Target, a YggU family protein from the Parcubacteria group: MYIKVEVLAGAKEESVEKTGCDSFVISVREKAEQNSANRRILELIRTEFGGRGVVVKIISGHHSPRKILSVEKPPPRRPAEEARKNPPEKRDLK

Starting binder, a 117-residue nanobody (VHH): QVQLQESGGGLVQAGGSLRLSCKASGISISSVVFTWYRQAPGKERELVALIIASGEAFTVDSVKGRFTISRDNVQNTVYLEMNNLKPEDTAVYYCNADDFRANPWYWGQGTQVTVSS

Backbone model:
């Protein structure tokens, strides 16, 4: 699946907010000129989509506040594992 | 002024094919990201395929192998070739453009695709 992200770099607080069916606004503490901002964005989105086994890549906008990411979830687990759900949550990091 | 005009929708039987067109004016399609979305009645609008400024194309898993996005830079037009159509592909199809400068995103008015069983 693909998502569109607008990044607010150098923010005081981290946040991930869904703004549309495939759109997110992400705030990170890292500065825009550092590769660490991109790494943190990928990490936050991976967590938003379930964490374990989720693969997130930037496919457009590596050096832009507006990015397109690919999100690939792992194959379906066995039924017993699929019965365990993590609730969706907005992550606030300090 | 940016404008997007979809065309090529219609009624088709299951297993059939259609090609949608999105003609752009006011922007060069080689400098933007183009996305095809669809919205079925009672459902959220969903991304179907996109083509980035480099020309690399991507499709979602539900239509992979059946749908192909492409572009013609001379005619400034983006296409969605849809093959082996299924009733669940019935939706209004929208093209969308992002030039990384504009906020909001540019949208077409949509074209109806109806796939009969």
């Amino acid at each position: 699946m693909y998502i569109k992200v607008e990044v607010l770099a150098g923010a005081k607080e981290e946040s991930v907010e869904k703004t549309g069916c495939d759109s997110f606004v992400i705030s990170v503490r890292e500065k825009a000129e550092q590769n660490s901002a991109n790494r943190r964005i990928l990490e936050l989105i991976r967590t938003e989509f379930g964490g374990r086994g989720v693969v997130v890549k930037i496919i457009s906008g590596h050096h832009s506040p507006r990015k397109i990411l690919s999100v690939e979830k792992p194959p379906p687990r066995r039924p017993a594992e699929e019965a365990r759900k993590n609730p969706p949550e907005k992550r606030d990091l300090k | 002024q940016v404008q997007l005009q979809e065309s090529g929708g219609g009624l088709v039987q299951a297993g059939g094919s259609l090609r949608l067109s999105c003609k752009a004016s006011g922007i060069s399609i080689s400098s933007v990201v183009f996305t095809w979305y669809r919205q079925a009645p009672g459902k959220e609008r969903e991304l179907v395929a996109l083509i980035i400024a480099s020309g690399e194309a991507f499709t979602v898993d539900s239509v992979k192998g059946r749908f192909t996005i492409s572009r013609d830079n001379v005619q400034n037009t983006v296409y969605l070739e849809m093959n082996n159509l299924k009733p669940e592909d019935t939706a209004v199809y929208y093209c969308n453009a992002d030039d990384f400068r504009a906020n909001p995103w540019y949208w077409g008015q949509g074209t109806q695709v109806t796939v009969s069983s």

The site combined strand residues of the target, including Y2, K4, I59, S60, R66 and I68, with loop residues such as D22, G61 and S64. At the start, the binder's CDR2 lay over target Y2, I59 and S60, and CDR3 met K4, G61, S64 and R66. CDR1 and framework residues reached target Y2, K4 and D22. Numbering is sequential along each chain and follows no antibody scheme. All structures were computed, and every binding verdict came from a predicted interface, with nothing measured.

The first mutant was T35D+D98T. In CDR1, T35 had hydrogen-bonded to target K4 and rested against it, while D98 in CDR3 formed a salt bridge with target R66. With the starting design as the baseline, the predicted binding outcome was a loss. The mutant could not be placed reliably on the target. Removing the charge opposite target R66 was a plausible cause, though neither change was tested alone.

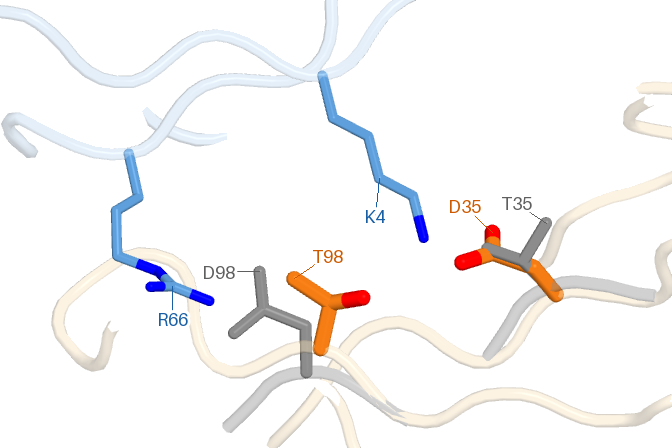
T35D+D98T laid onto the earlier pose near target K4 and R66, with old side chains gray, new ones orange and target residues blue. Throughout, dashed lines are the polar contacts of just the one model drawn; some don't hold up in repeat predictions, and the text doesn't count them.

T59V altered a CDR2 residue that only grazed target Y2. The bottom line was that predicted binding was unaffected, and the baseline stayed. Valine grazed Y2 too, suggesting that the threonine hydroxyl had contributed little.

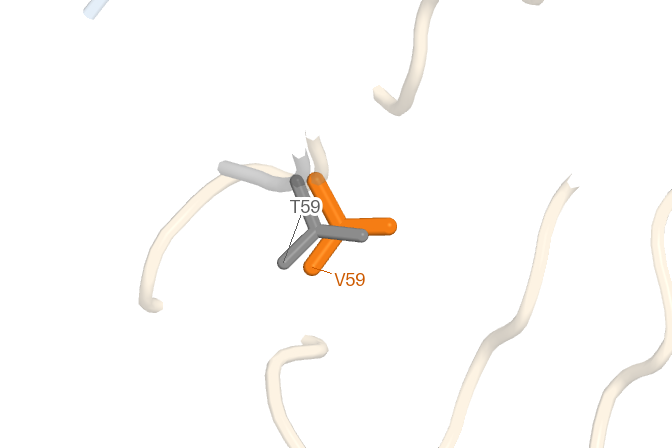
T59V, with no target residue close enough to draw.

T59I put a larger side chain at the same marginal contact with target Y2. All told, this mutant was predicted to bind much like the baseline, and T59 was retained. Isoleucine still only brushed Y2, so the position was probably too peripheral for added hydrophobic bulk to matter.

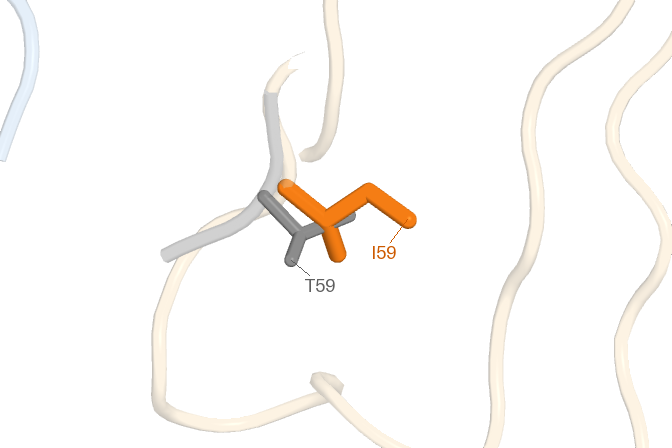
T59I, with no target residue within drawing range.

F100L replaced a CDR3 ring that had rested on target loop residues G61 and S64. Benchmarked against the baseline, it ranked far higher for predicted binding and was carried forward. Leucine settled against target strand residues S60, R66 and I68, and its backbone hydrogen-bonded to that of R66. Binder R101 and N103 gained backbone hydrogen bonds to target R66, while A102 lost its own. The smaller, branched side chain probably fitted a patch that the ring could not, letting CDR3 align with the strand.

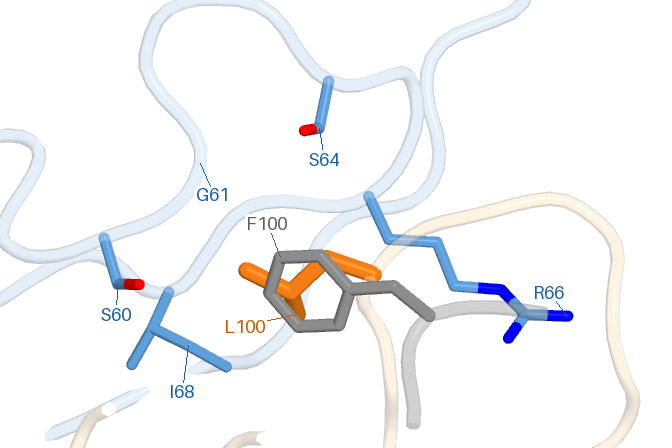
F100L among target S60, G61, S64, R66 and I68.

N96E+L100D introduced acids into CDR3, where N96 had hydrogen-bonded to target K4 and L100 had lain against target S60, R66 and I68. Relative to the baseline, the computed outcome was a large loss of binding. No dependable pose emerged. Acids might seem suited to a site bearing lysine and arginine, but burying a carboxylate in place of leucine was probably costly. The share due to N96E remained unknown.

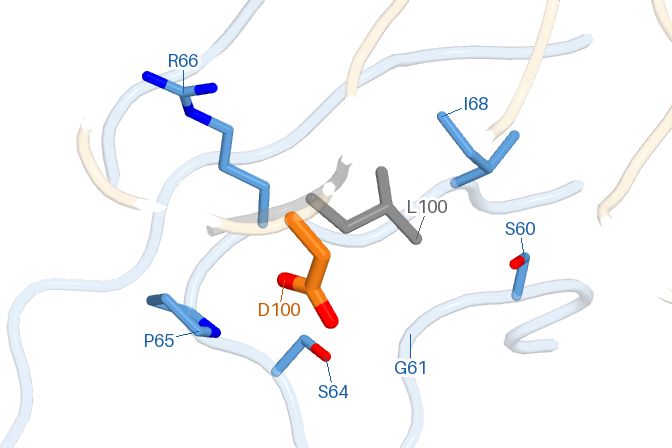
L100D laid onto the earlier pose, with target S60, G61, S64, P65, R66 and I68.

L100A shortened the side chain that covered target S60, R66 and I68. The bottom line was far poorer predicted binding. Alanine only skimmed target S64 and R66, and binder R101 lost its backbone hydrogen bond to R66, although W105 gained contact with that arginine. This single change suggested that leucine's bulk both filled the patch and steadied the neighboring backbone.

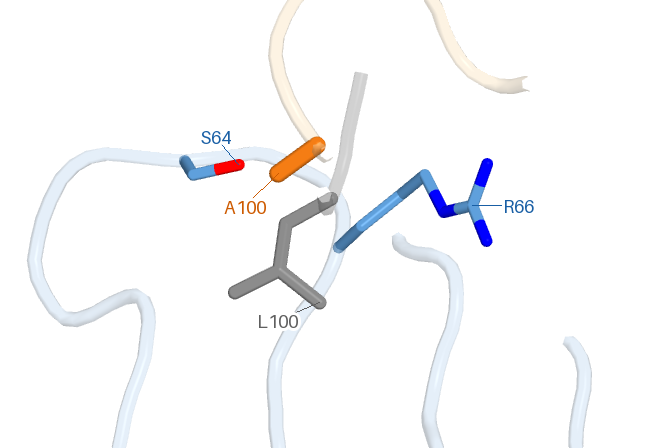
L100A beside target S64 and R66, with the old binder laid onto the new pose.

R101K exchanged basic side chains at a CDR3 position with a backbone hydrogen bond to target R66. Overall, the mutant was expected to bind about as well as the baseline, and it was not adopted. Lysine kept the bond, as is reasonable for an interaction made through the main chain.

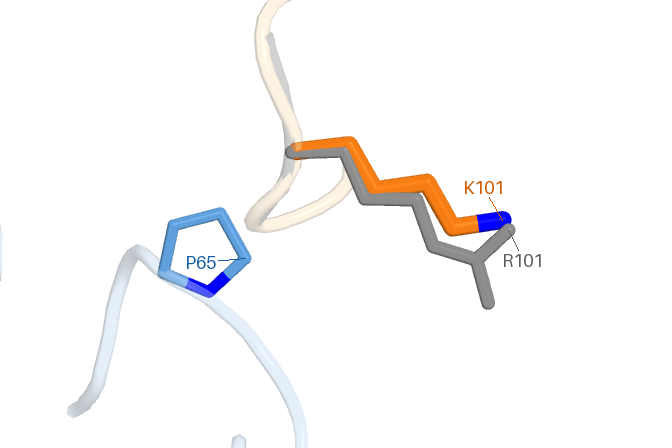
R101K next to target P65.

D99I+L100I changed adjacent CDR3 residues: D99 had scarcely reached target R66, whereas L100 sat on target S60, R66 and I68. Against the baseline, the mutant ranked far lower for modelled binding. Its placement was too uncertain to assign contacts. Isoleucine branches closer to the backbone than leucine and may have fitted badly at position 100, but D99I could also have disturbed the loop.

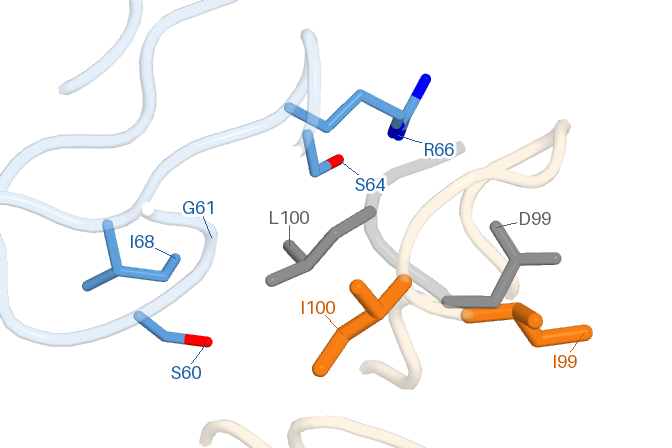
D99I+L100I with target S60, G61, S64, R66 and I68.

L50Y+L100Q replaced the CDR2 leucine touching target Y2 and the CDR3 leucine touching target S60, R66 and I68. The predicted binding outcome, compared with the baseline, was a heavy loss. There was no trustworthy pose to inspect. Tyrosine may have crowded Y2, or the polar glutamine may have suited the patch around I68 poorly; the effects could not be separated.

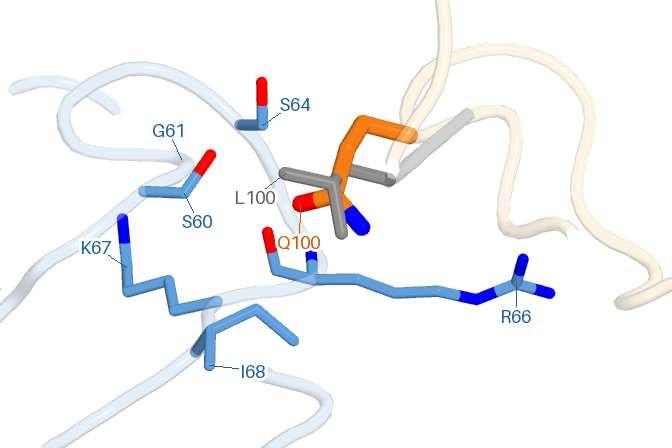
L100Q laid onto the earlier pose, with target S60, G61, S64, R66, K67 and I68.

W105Q removed a CDR3 indole that leaned on target K4. The bottom line was improved predicted binding, and this became the baseline. Glutamine hydrogen-bonded to K4, and binder D98 gained a salt bridge to the same lysine. In the framework, E44 gained a hydrogen bond to the backbone of target C21, and L47 a backbone hydrogen bond to target D22. Binder T35 and Y37 lost their hydrogen bonds to K4, and Y37 also lost its bond to D22. A smaller, polar neighbor probably suited the lysine's charged tip and allowed the surrounding network to rearrange.

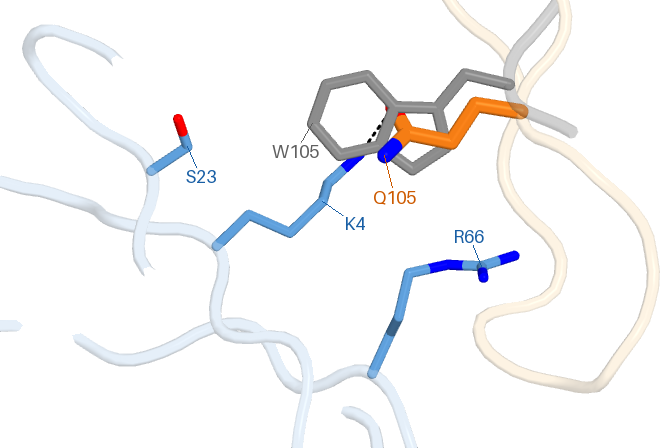
W105Q with target K4, S23 and R66.

F58L changed a CDR2 ring that lay across target Y2 and I59. All told, the mutant was predicted to bind about the same as the baseline, so F58 stayed. Leucine held Y2 but lost I59, which binder I52 picked up, perhaps compensating for the smaller side chain.

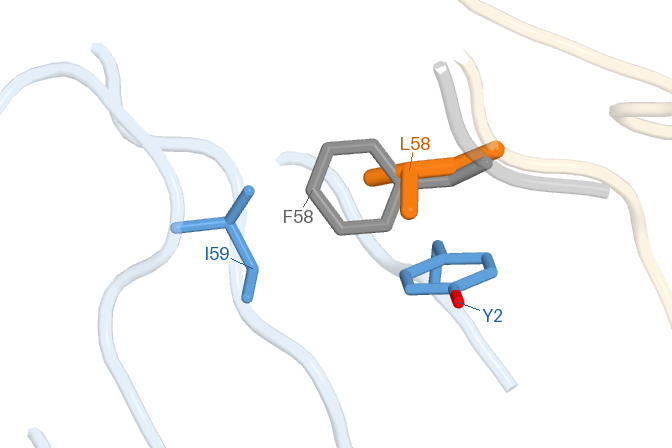
F58L beside target Y2 and I59.

I52L+R101T paired a change in CDR2, where I52 touched target S60, with one in CDR3, where R101 made a backbone hydrogen bond to target R66. Benchmarked against the baseline, it ranked higher for predicted binding, and both changes were kept. Both contacts persisted. Binder Q105 came to rest against target R66, while V33 and L50 lost contact with target I68. These shifts did not clearly explain the gain, and neither change could be credited alone.

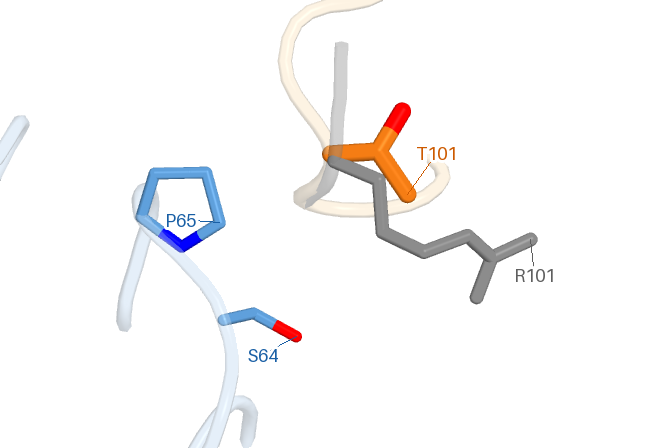
R101T near target S64 and P65.

D98E lengthened the CDR3 acid that formed salt bridges with target K4 and R66 and also lay against R66. Compared with the baseline, the modelled binding outcome was a loss. Glutamate kept the salt bridges but not the packing. Binder E44 lost its hydrogen bond to target C21 and L47 lost its hold on target D22, although T35 and Y37 regained bonds to K4 and V33 returned to target I68. The extra methylene probably shifted the binder, so matching the charge was not enough.

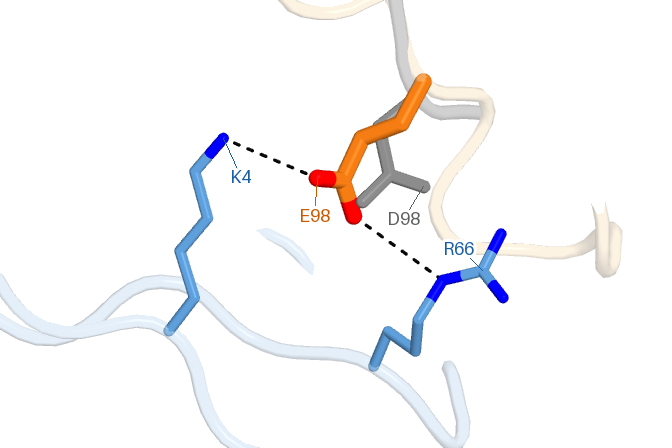
D98E with target K4 and R66.

F58H+T101K altered the ring on target Y2 and I59 together with a residue whose backbone bonded to target R66. The bottom line was poorer predicted binding. Both positions kept their contacts, and histidine added a hydrogen bond to Y2. Binder D98 and Q105 lost their polar links to target K4, and L47 its backbone bond to target D22, while T35 and Y37 bonded to K4 and V33 touched target I68. This mutant alone could not show which change was responsible.

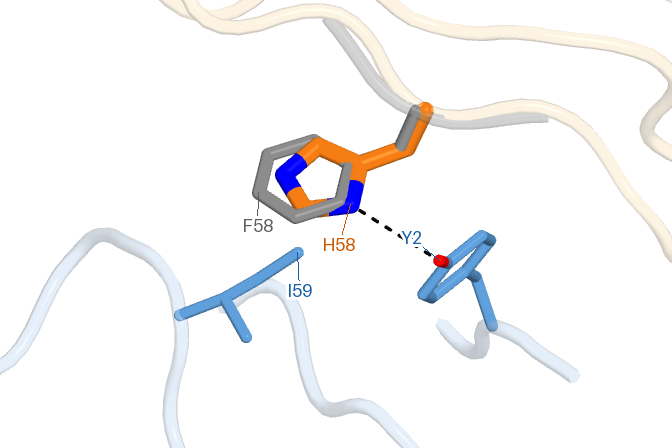
F58H from the double mutant, with target Y2 and I59.

F58H was then made by itself, again replacing the phenyl ring over target Y2 and I59. Overall, it was predicted to bind more weakly than the baseline. Histidine again touched both residues and hydrogen-bonded to Y2, with no contacts altered elsewhere. The change was thus sufficient for a loss without T101K, probably because the new bond did not repay the cost of burying a polar ring.

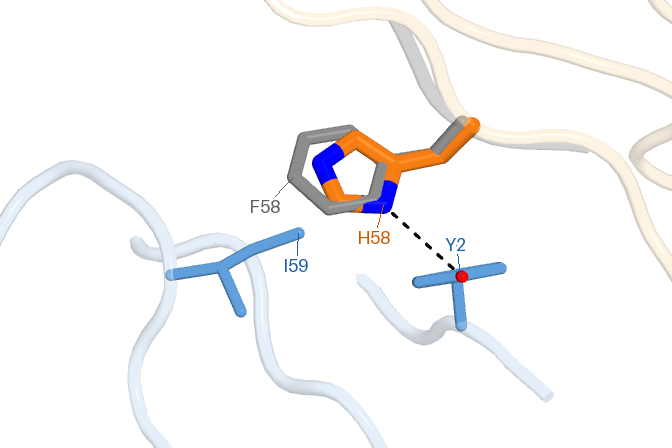
F58H alone, with target Y2 and I59.

F58W enlarged the same ring on target Y2 and I59. Set against the baseline, it ranked far lower for computed binding. Tryptophan lay on target M1 and Y2 and left I59. Binder L52 moved from target S60 to I59, and L47 lost Y2. Since leucine had been tolerated at position 58, the indole was probably too bulky and displaced its neighbors.

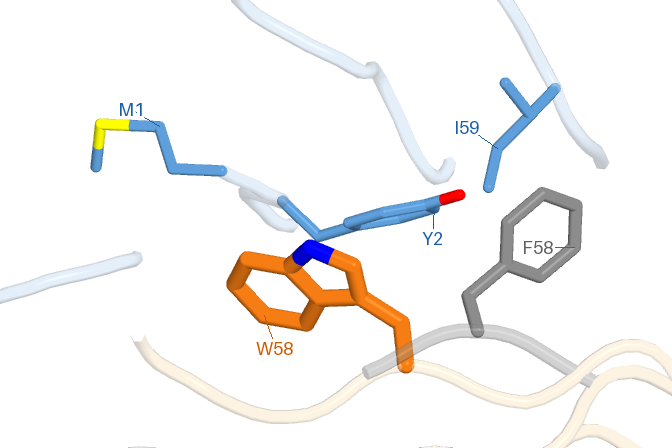
F58W with target M1, Y2 and I59.

D99H+N103R changed CDR3 at D99, which by now had no persistent target contact, and at N103, which made a backbone hydrogen bond to target R66. The predicted binding outcome was a wash, and the baseline stood. Histidine found no lasting partner and arginine preserved the backbone bond, suggesting that neither side chain contributed much directly.

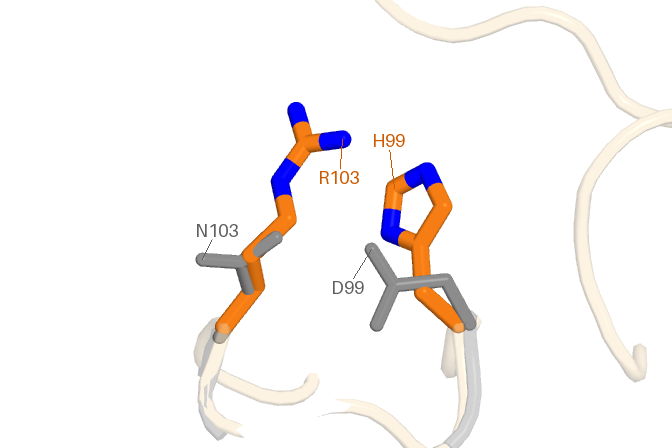
D99H+N103R, with no target residue near enough to draw.

The best design carried I52L+F100L+R101T+W105Q. It ranked far above the start for predicted binding, and its interface was modelled with confidence.

Final sequence: QVQLQESGGGLVQAGGSLRLSCKASGISISSVVFTWYRQAPGKERELVALILASGEAFTVDSVKGRFTISRDNVQNTVYLEMNNLKPEDTAVYYCNADDLTANPQYWGQGTQVTVSS

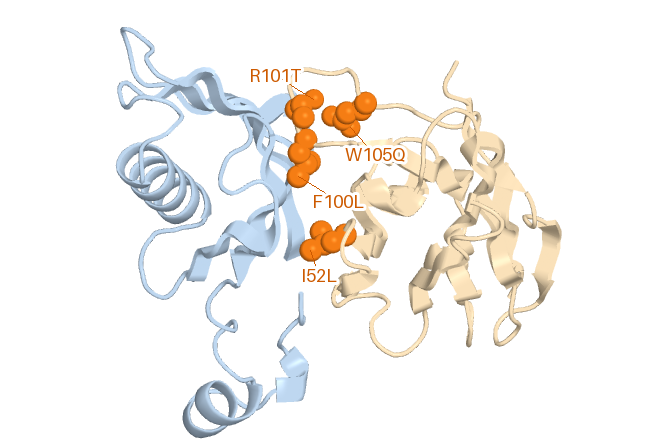
The whole final complex, with the target pale blue, the binder pale orange and the side chains that differ from the start as orange spheres.

The predictions favored, above all, leucine at binder position 100, seated on target S60, R66 and I68, with the backbone at positions 100, 101 and 103 hydrogen-bonded to R66. Around target K4 and R66 they favored a short acid, D98, and the neutral amide of Q105, with N96 also bonding to K4. Over target Y2 and I59 they favored a medium-sized nonpolar residue at position 58, either phenylalanine or leucine. Binder L47 and L50 also covered Y2, L52 met target S60, and framework E44 and L47 held target C21 and D22. L52 and T101 were favored as a pair, while binder positions 59 and 103 tolerated the changes tried.

The predictions disfavored alanine or phenylalanine at position 100, a longer acid at 98, and histidine or tryptophan at 58. Every double mutant that removed L100 or D98 also fared worse. The modelled interface depended on side-chain size and shape, and an added hydrogen bond or a matching charge did not by itself make a design better.